The target is replication protein RepA from a Candidatus Aenigmatarchaeota archaeon: MAQERLIKRRLPSKEKSIVDIQPETDVRVRLMGTVIDTTPNSIIIDDGTGKTEVYFGEEQNITNGQLVRIITRILPLIDGFECRGEAIQVLDGFDLDLYKKARKIIKNF

The starting design is an 87-residue minibinder: QSLLEKAVKLEAKNAKIIAQSYLKNPKFSPEDLDDGDAAIAKASSGSEDVEVSAKLEKDKNGNKYVEFTYKFPNRKKPIVTREYYDQ

Structure prediction before any mutation:
């Protein structure tokens, strides 16, 4: 049995708003938000509930104002958490507000 | 029911946008994605289009999820994923 199959068995990420991140229990989350700033090693996003910096190992060529979907690990710190990004994608034509409303309707059914 | 059906159809539209982002410029190792995302990313590398449908389902424990079906023109079998809401 190949070692790589065991590596691919990750816990599924959970979609969360930034304000709802719980560093003690959240391991992998999906965030969706607008890019408000970048550095060579990070992207700062605002999802309407909060702002967070997500670190990546290399520059992502993302510009301010783009809507992005990020899969990130949450590393608890003494005074908060660090987001270590695993994946980022730009979402052209995506309406985040309408998306949130649709998910709320489905969740409450 | 009409509002719920519209919401589920919107989930399919949004899932298509997410899948299409892998077609444009994926800079990810598949190991960094959820298993479902990894399957979509691999299938996208050979295709310029995808059709996505969605339906509301329940698993054997009664937990609700949306089942997404992704059809790529260069593949015979669709890729099927589940998205759970709240846990």

The site combines a largely hydrophobic stretch of the target, from Phe94 to Phe109, with a polar surface bearing Arg10, Arg28, Arg30 and Arg69. The binder lays its first helix along the former and presents an acidic loop to the latter. All structures and binding outcomes here are computed, not measured. Each candidate is made from the parent, the best design so far, and compared with it.

## Candidate 1: A7V and I18V

In the binder's first helix, Ala7 sits against target Ala102, Ile105 and Ile106, while Ile18 touches target Arg69, Leu91 and Phe94. Our model suggests that A7V with I18V hinders recognition. Val7 keeps its partners, but Val18 loses Phe94, and binder Leu4, Val8 and Leu10 lose contacts too. Crowding at position 7, shorter reach at 18, or both may be responsible.

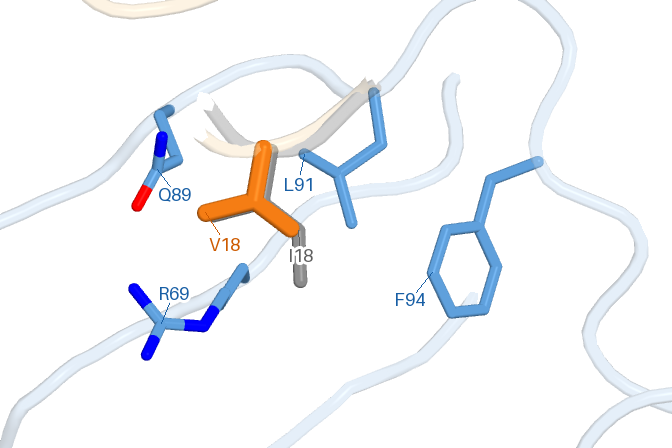
I18V beside target Arg69, Leu91 and Phe94, with the old side chain gray, the new one orange and target residues blue. The close-ups each come from a single predicted structure, whose polar contacts are dashed; some don't hold up in repeat predictions, and the text doesn't count them.

## Candidate 2: N14V and I18Q

Binder Asn14 lies against target Phe94 and Tyr99, one helical turn from Ile18. With N14V and I18Q, the binder is expected to bind less avidly. Val14 retains the aromatic contacts, whereas Gln18 loses target Leu91 and Phe94. A polar amide probably suits that hydrophobic patch poorly, although neither mutation is tested alone.

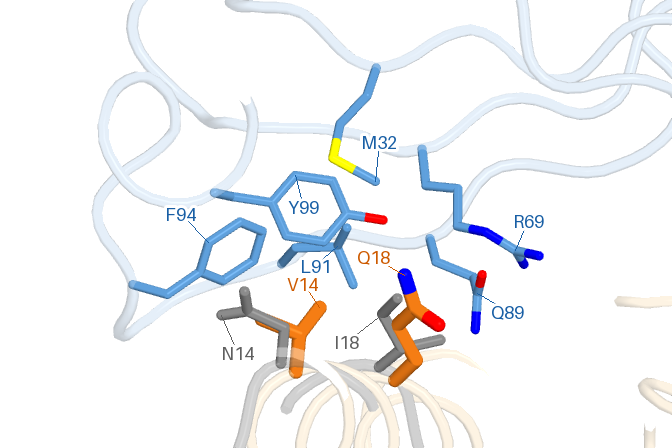
N14V and I18Q with target Arg69, Leu91, Phe94 and Tyr99.

## Candidate 3: I17V and D86H

Binder Ile17 contacts target Phe94, and Asp86, near the binder's end, only grazes target Lys107. The sequence containing I17V and D86H is predicted to bind about as tightly as the parent, which is retained. Val17 still reaches Phe94 and His86 finds no lasting partner, so little changes at the interface.

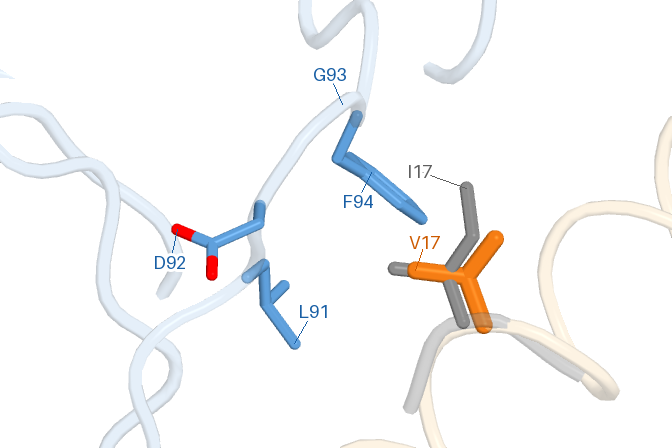
I17V beside target Leu91, Asp92 and Phe94.

## Candidate 4: I17V and D37L

I17V, beside target Phe94, now accompanies D37L, which replaces a second-helix aspartate salt-bridged to target Arg69. Versus the parent, predicted binding is far worse, and the model cannot place the binder reliably. Since I17V is tolerated in candidate 3, D37L is the likely cause: leucine cannot compensate the arginine's charge.

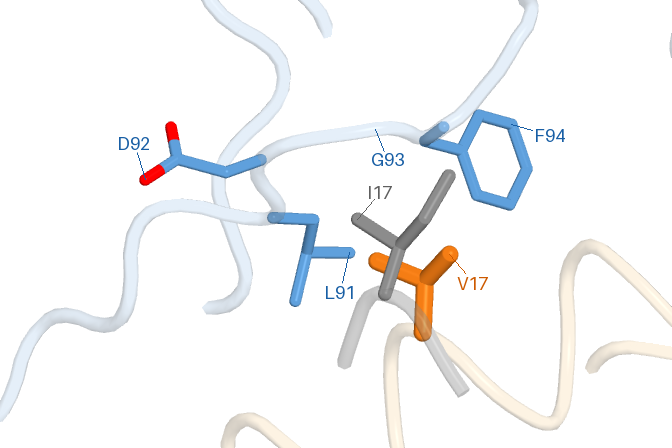
I17V near target Leu91, Gly93 and Phe94.

## Candidate 5: E31D

Glu31, in the binder's acidic loop, makes a backbone hydrogen bond to target Arg10. Our model suggests that E31D leaves recognition essentially unaffected. Asp31 preserves the charge and the bond, which should depend little on side-chain length.

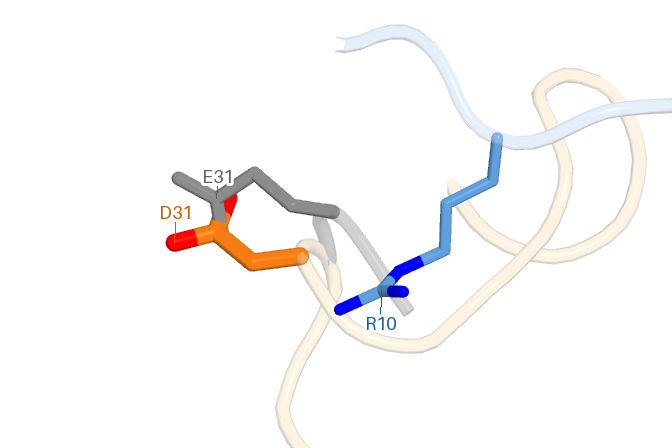
E31D beside target Arg10.

## Candidate 6: E83F

On the binder's third strand, Glu83 forms salt bridges with target Arg30 and Arg103 but lies near the like-charged target Glu15. With E83F, the binder is expected to bind much as before. Phe83 rests against Arg103, and new packing and relief of repulsion may offset the lost ion pairs.

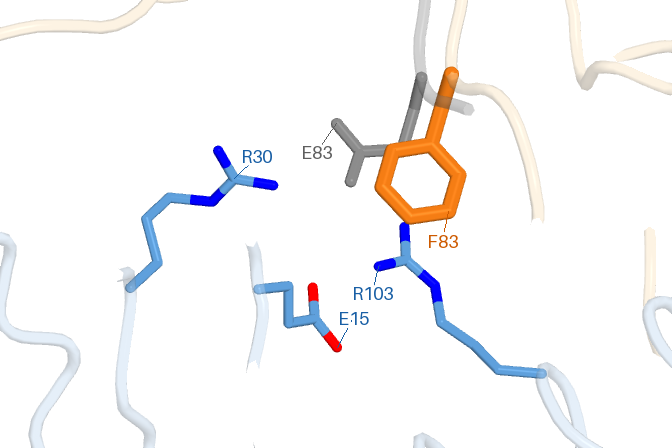
E83F among target Glu15, Arg30 and Arg103.

## Candidate 7: N14F

N14F replaces the binder's small amide beside target Phe94 and Tyr99. The resulting sequence is predicted to bind more tightly and becomes the parent. Phe14 keeps those neighbors and reaches target Asp95 and Leu98, while binder Glu11 gains contact with Tyr99. The ring probably fills this hydrophobic, partly aromatic surface more completely than asparagine can.

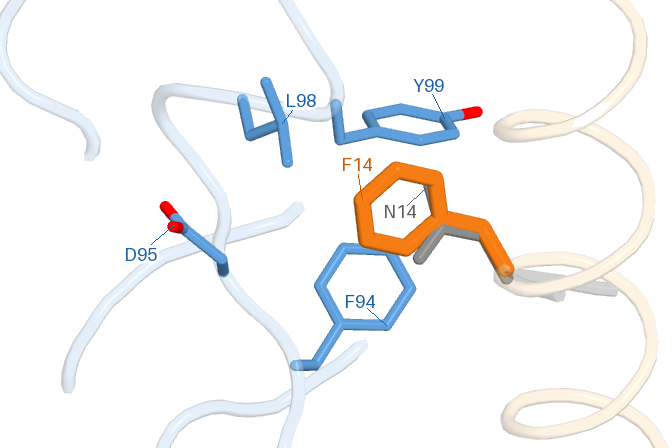
N14F among target Phe94, Asp95, Leu98 and Tyr99.

## Candidate 8: E31H

E31H removes the negative charge from the binder residue whose backbone bonds to target Arg10. Versus the new parent, it binds about equally well in the model. His31 loses the bond and merely brushes target Arg28, and binder Asp34 loses its salt bridge to that arginine. New packing, including binder Phe28 against target Ala87, may compensate.

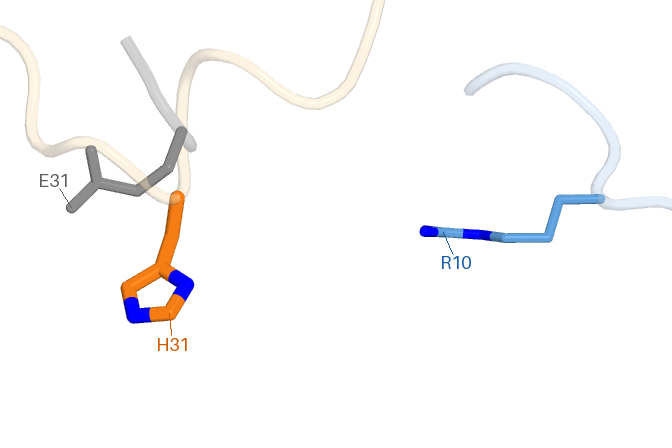
E31H beside target Arg10.

## Candidate 9: S21T

Ser21, late in the binder's first helix, hydrogen-bonds to target Gln89. Our model suggests that S21T makes little difference to recognition. Thr21 touches Gln89 without the bond, and binder Lys24 loses its salt bridge to target Asp92. Binder Asp35 gains contacts with target Arg9 and Arg10, perhaps balancing those losses.

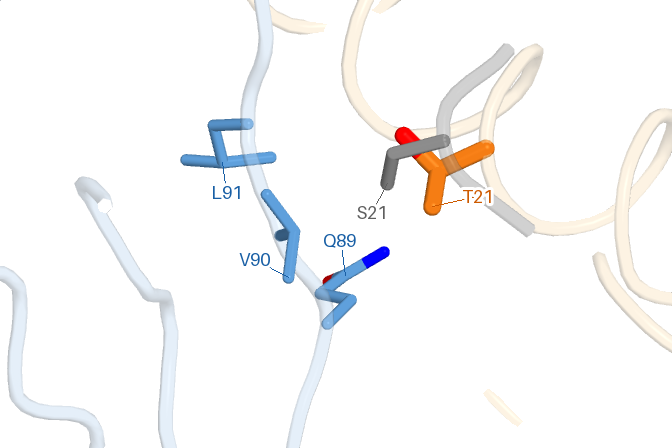
S21T with target Gln89, Val90 and Leu91.

## Candidate 10: D32N and K64F

Binder Asp32 pairs with target Arg10, bonds through its backbone to target Arg28 and abuts target Glu86. Binder Lys64 touches target Phe109 and hydrogen-bonds to its backbone. With D32N and K64F, predicted binding stays about the same. The Arg10 salt bridge and the lysine's hydrogen bond disappear, but packing persists at both positions. Reduced repulsion from Glu86 may repay part of the cost.

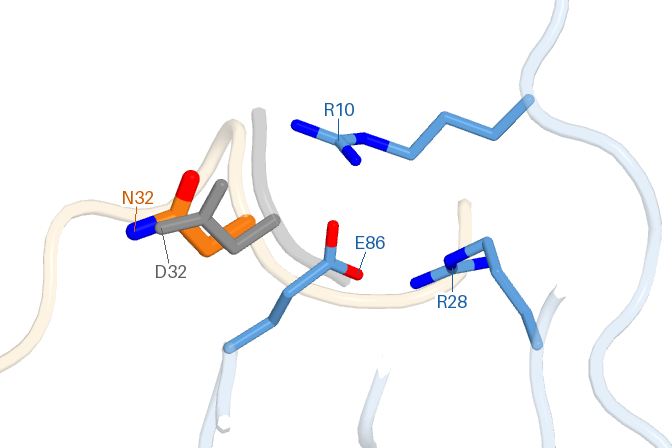
D32N among target Arg10, Arg28 and Glu86.

## Candidate 11: F14T

F14T exchanges the binder ring that contacts target Phe94, Asp95, Leu98 and Tyr99 for a small, branched side chain. This sequence is predicted to bind more loosely. Thr14 reaches only Phe94 and Tyr99, like the original asparagine, which supports the idea that the ring's wider coverage matters.

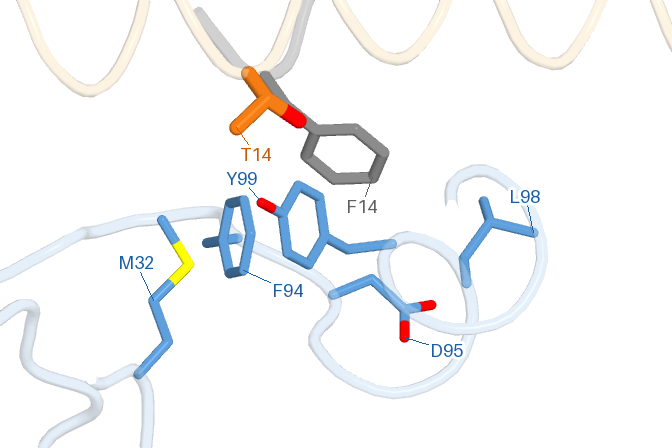
F14T with target Phe94, Asp95, Leu98 and Tyr99.

## Candidate 12: L10F and D34N

Binder Leu10 lies against target Leu98 and Ala102. Asp34, in the binder's loop, hydrogen-bonds to target Ser13 and forms salt bridges with target Arg28 and Arg30. Versus the parent, L10F with D34N is computed to bind worse. Phe10 loses Ala102, and Asn34 only skims the target loop around Ser13. Losing the charge plausibly undoes this polar network, though the bulkier Phe10 may contribute.

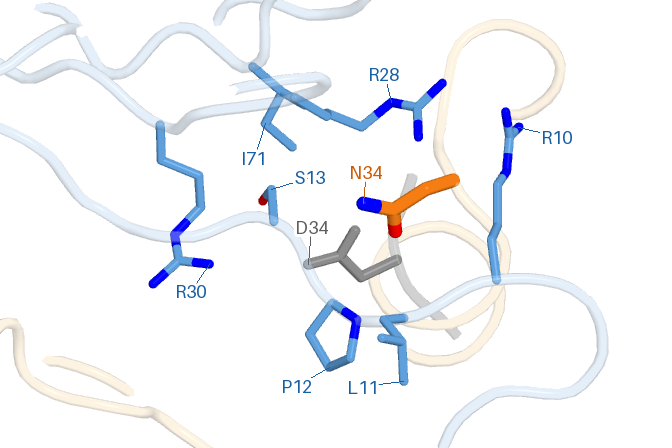
D34N with target Pro12, Ser13, Arg28 and Arg30.

## Candidate 13: E11S

Binder Glu11 forms a salt bridge with target Arg103 and touches target Tyr99 and Ile106. Our model suggests that E11S scarcely affects recognition. Ser11 makes only glancing contact with target Ala102 and Ile106. The original ion pair may be worth little once the cost of shedding water is paid.

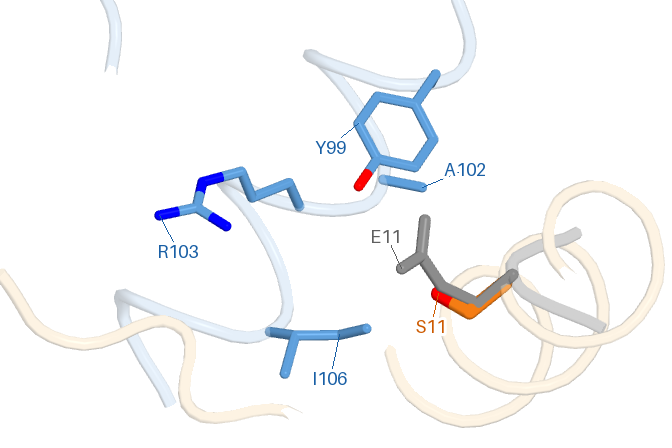
E11S near target Tyr99, Ala102, Arg103 and Ile106.

## Candidate 14: D32S and L33F

In the binder's loop, Asp32 engages target Arg10, Arg28 and Glu86, while Leu33 hardly meets the target. With D32S and L33F, the binder is expected to bind about as avidly as before. Ser32 just grazes Arg28 and Phe33 has no persistent partner, suggesting that neither original side chain is essential.

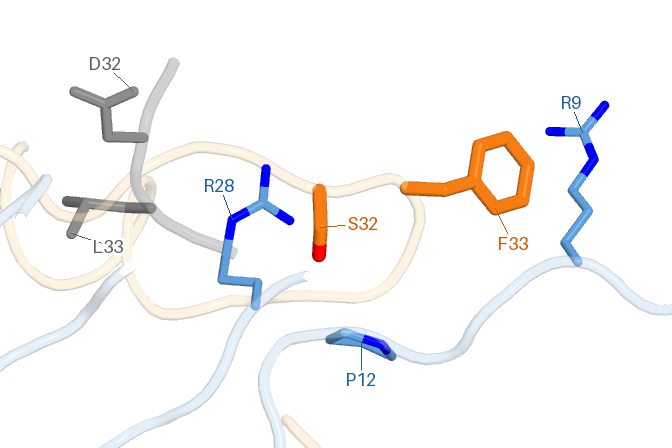
D32S and L33F near target Arg9, Pro12 and Arg28, with the old binder laid onto the new pose.

## Candidate 15: A7D

A7D puts a carboxylate where the binder's methyl group meets target Ala102, Ile105 and Ile106. The sequence is predicted to bind far more loosely, and no dependable arrangement of the complex emerges. Burying a larger, charged group in this close hydrophobic contact between helices is probably too costly.

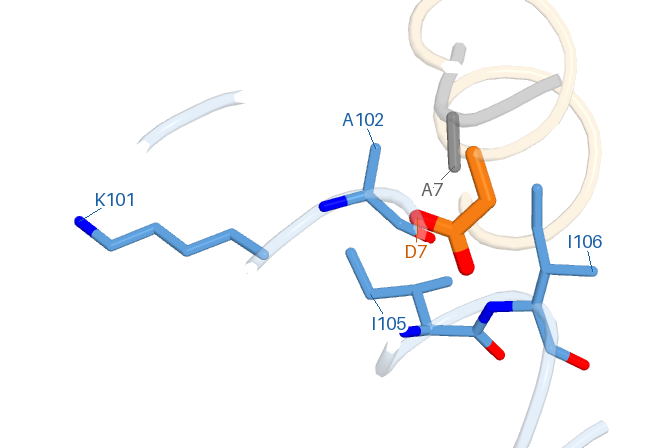
A7D near target Ala102, Ile105 and Ile106, with the variant laid onto the parent's pose.

## Candidate 16: Y22F and P26G

Binder Tyr22 rests against target Gln89, while Pro26, in the following loop, has no stable target contact. Versus the parent, Y22F with P26G is predicted to bind better, and both are carried forward. Phe22 still touches Gln89, Gly26 stays free of the target, and binder Phe28 gains contact with target Ala87. That contact also appears in candidate 8 without benefit, so the contacts do not clearly explain the gain, and neither mutation can take sole credit.

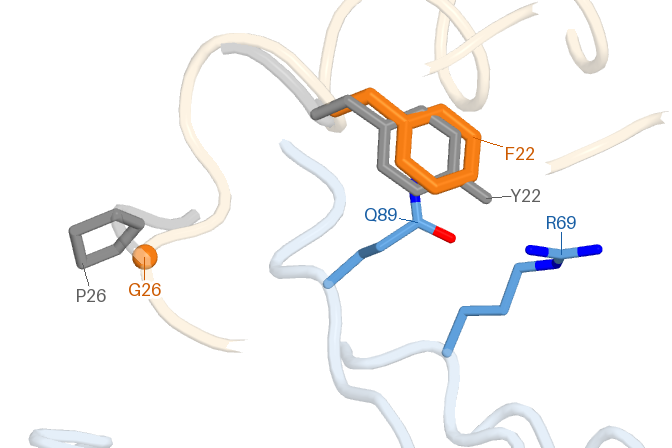
Y22F and P26G with target Arg69 and Gln89.

## Candidate 17: D34T

Binder Asp34 sits against target Pro12, bonds to the backbone and side chain of target Ser13, and pairs with target Arg28 and Arg30. Our model suggests that D34T severely hinders recognition, leaving the binder's placement uncertain. Threonine lacks the charge and shape of a carboxylate and presumably cannot sustain this network, in keeping with the contacts lost by Asn34.

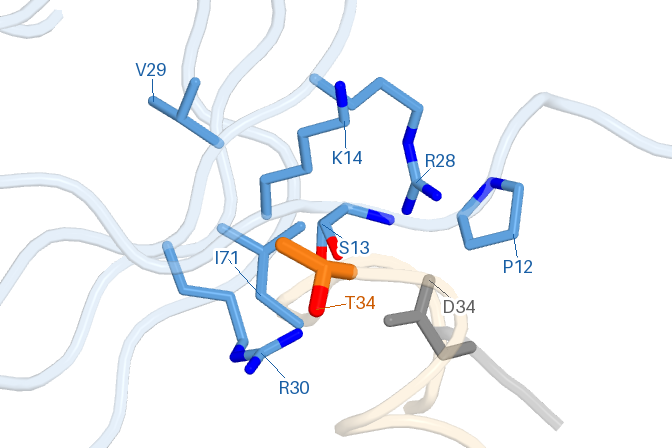
D34T near target Ser13, Arg28 and Arg30, with the variant superposed on the parent's pose.

## Candidate 18: L56A

Leu56, on the binder's first strand, contacts target Phe109. With L56A, the binder is expected to bind far less avidly, and the model settles on no reliable complex. Alanine may leave a gap beside Phe109 or weaken the binder's own core, possibilities that the contacts cannot distinguish.

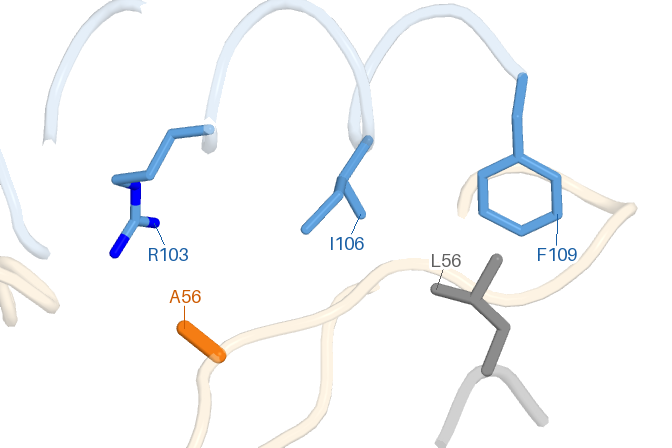
L56A near target Ile106 and Phe109, with the variant laid onto the parent's pose.

## Candidate 19: L10V and D32V

Binder Leu10 touches target Leu98 and Ala102, and binder Asp32 forms a salt bridge with target Arg10. The sequence containing L10V and D32V is predicted to bind more loosely. Val10 keeps its partners, while Val32 trades the salt bridge for a backbone hydrogen bond. Earlier candidates tolerate losing this charge, so valine's shorter reach or lower helix propensity at position 10 may matter, though the mutations are not separated.

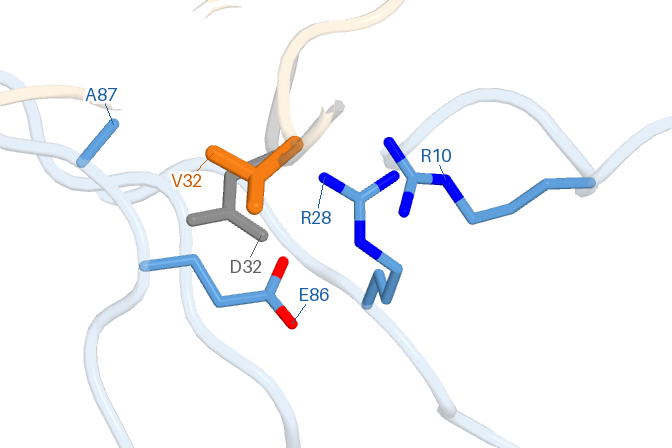
D32V among target Arg10, Arg28, Glu86 and Ala87.

## The final design

The best design, candidate 16, carries N14F, Y22F and P26G and is predicted to bind far better than the starting design: QSLLEKAVKLEAKFAKIIAQSFLKNGKFSPEDLDDGDAAIAKASSGSEDVEVSAKLEKDKNGNKYVEFTYKFPNRKKPIVTREYYDQ

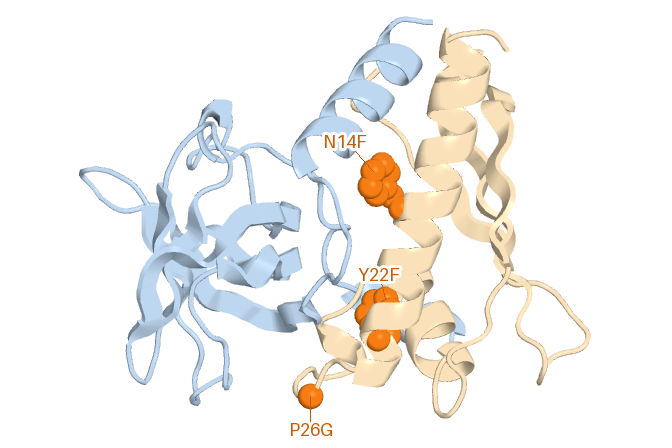
The final complex, with the target pale blue, the binder pale orange and side chains that differ from the start as orange spheres.

## What the target wants

The predictions favor a binder helix fitted closely to the target's hydrophobic stretch, with a small nonpolar residue at binder position 7 and a large aromatic one at 14. They support keeping Leu56 beside target Phe109 and, less directly, binder Leu10 and Ile18. Binder Phe22 and Gly26 are favored as a pair.

On the polar surface, they favor aspartate at binder position 34, facing target Ser13, Arg28 and Arg30, and probably at 37, facing target Arg69. Other charges appear less important, since binder positions 11, 31, 32, 64 and 83 accept neutral replacements with little predicted change. The changes to avoid, according to the model, are a charge at 7, a small side chain at 14 or 56, and loss of the carboxylate at 34 or 37.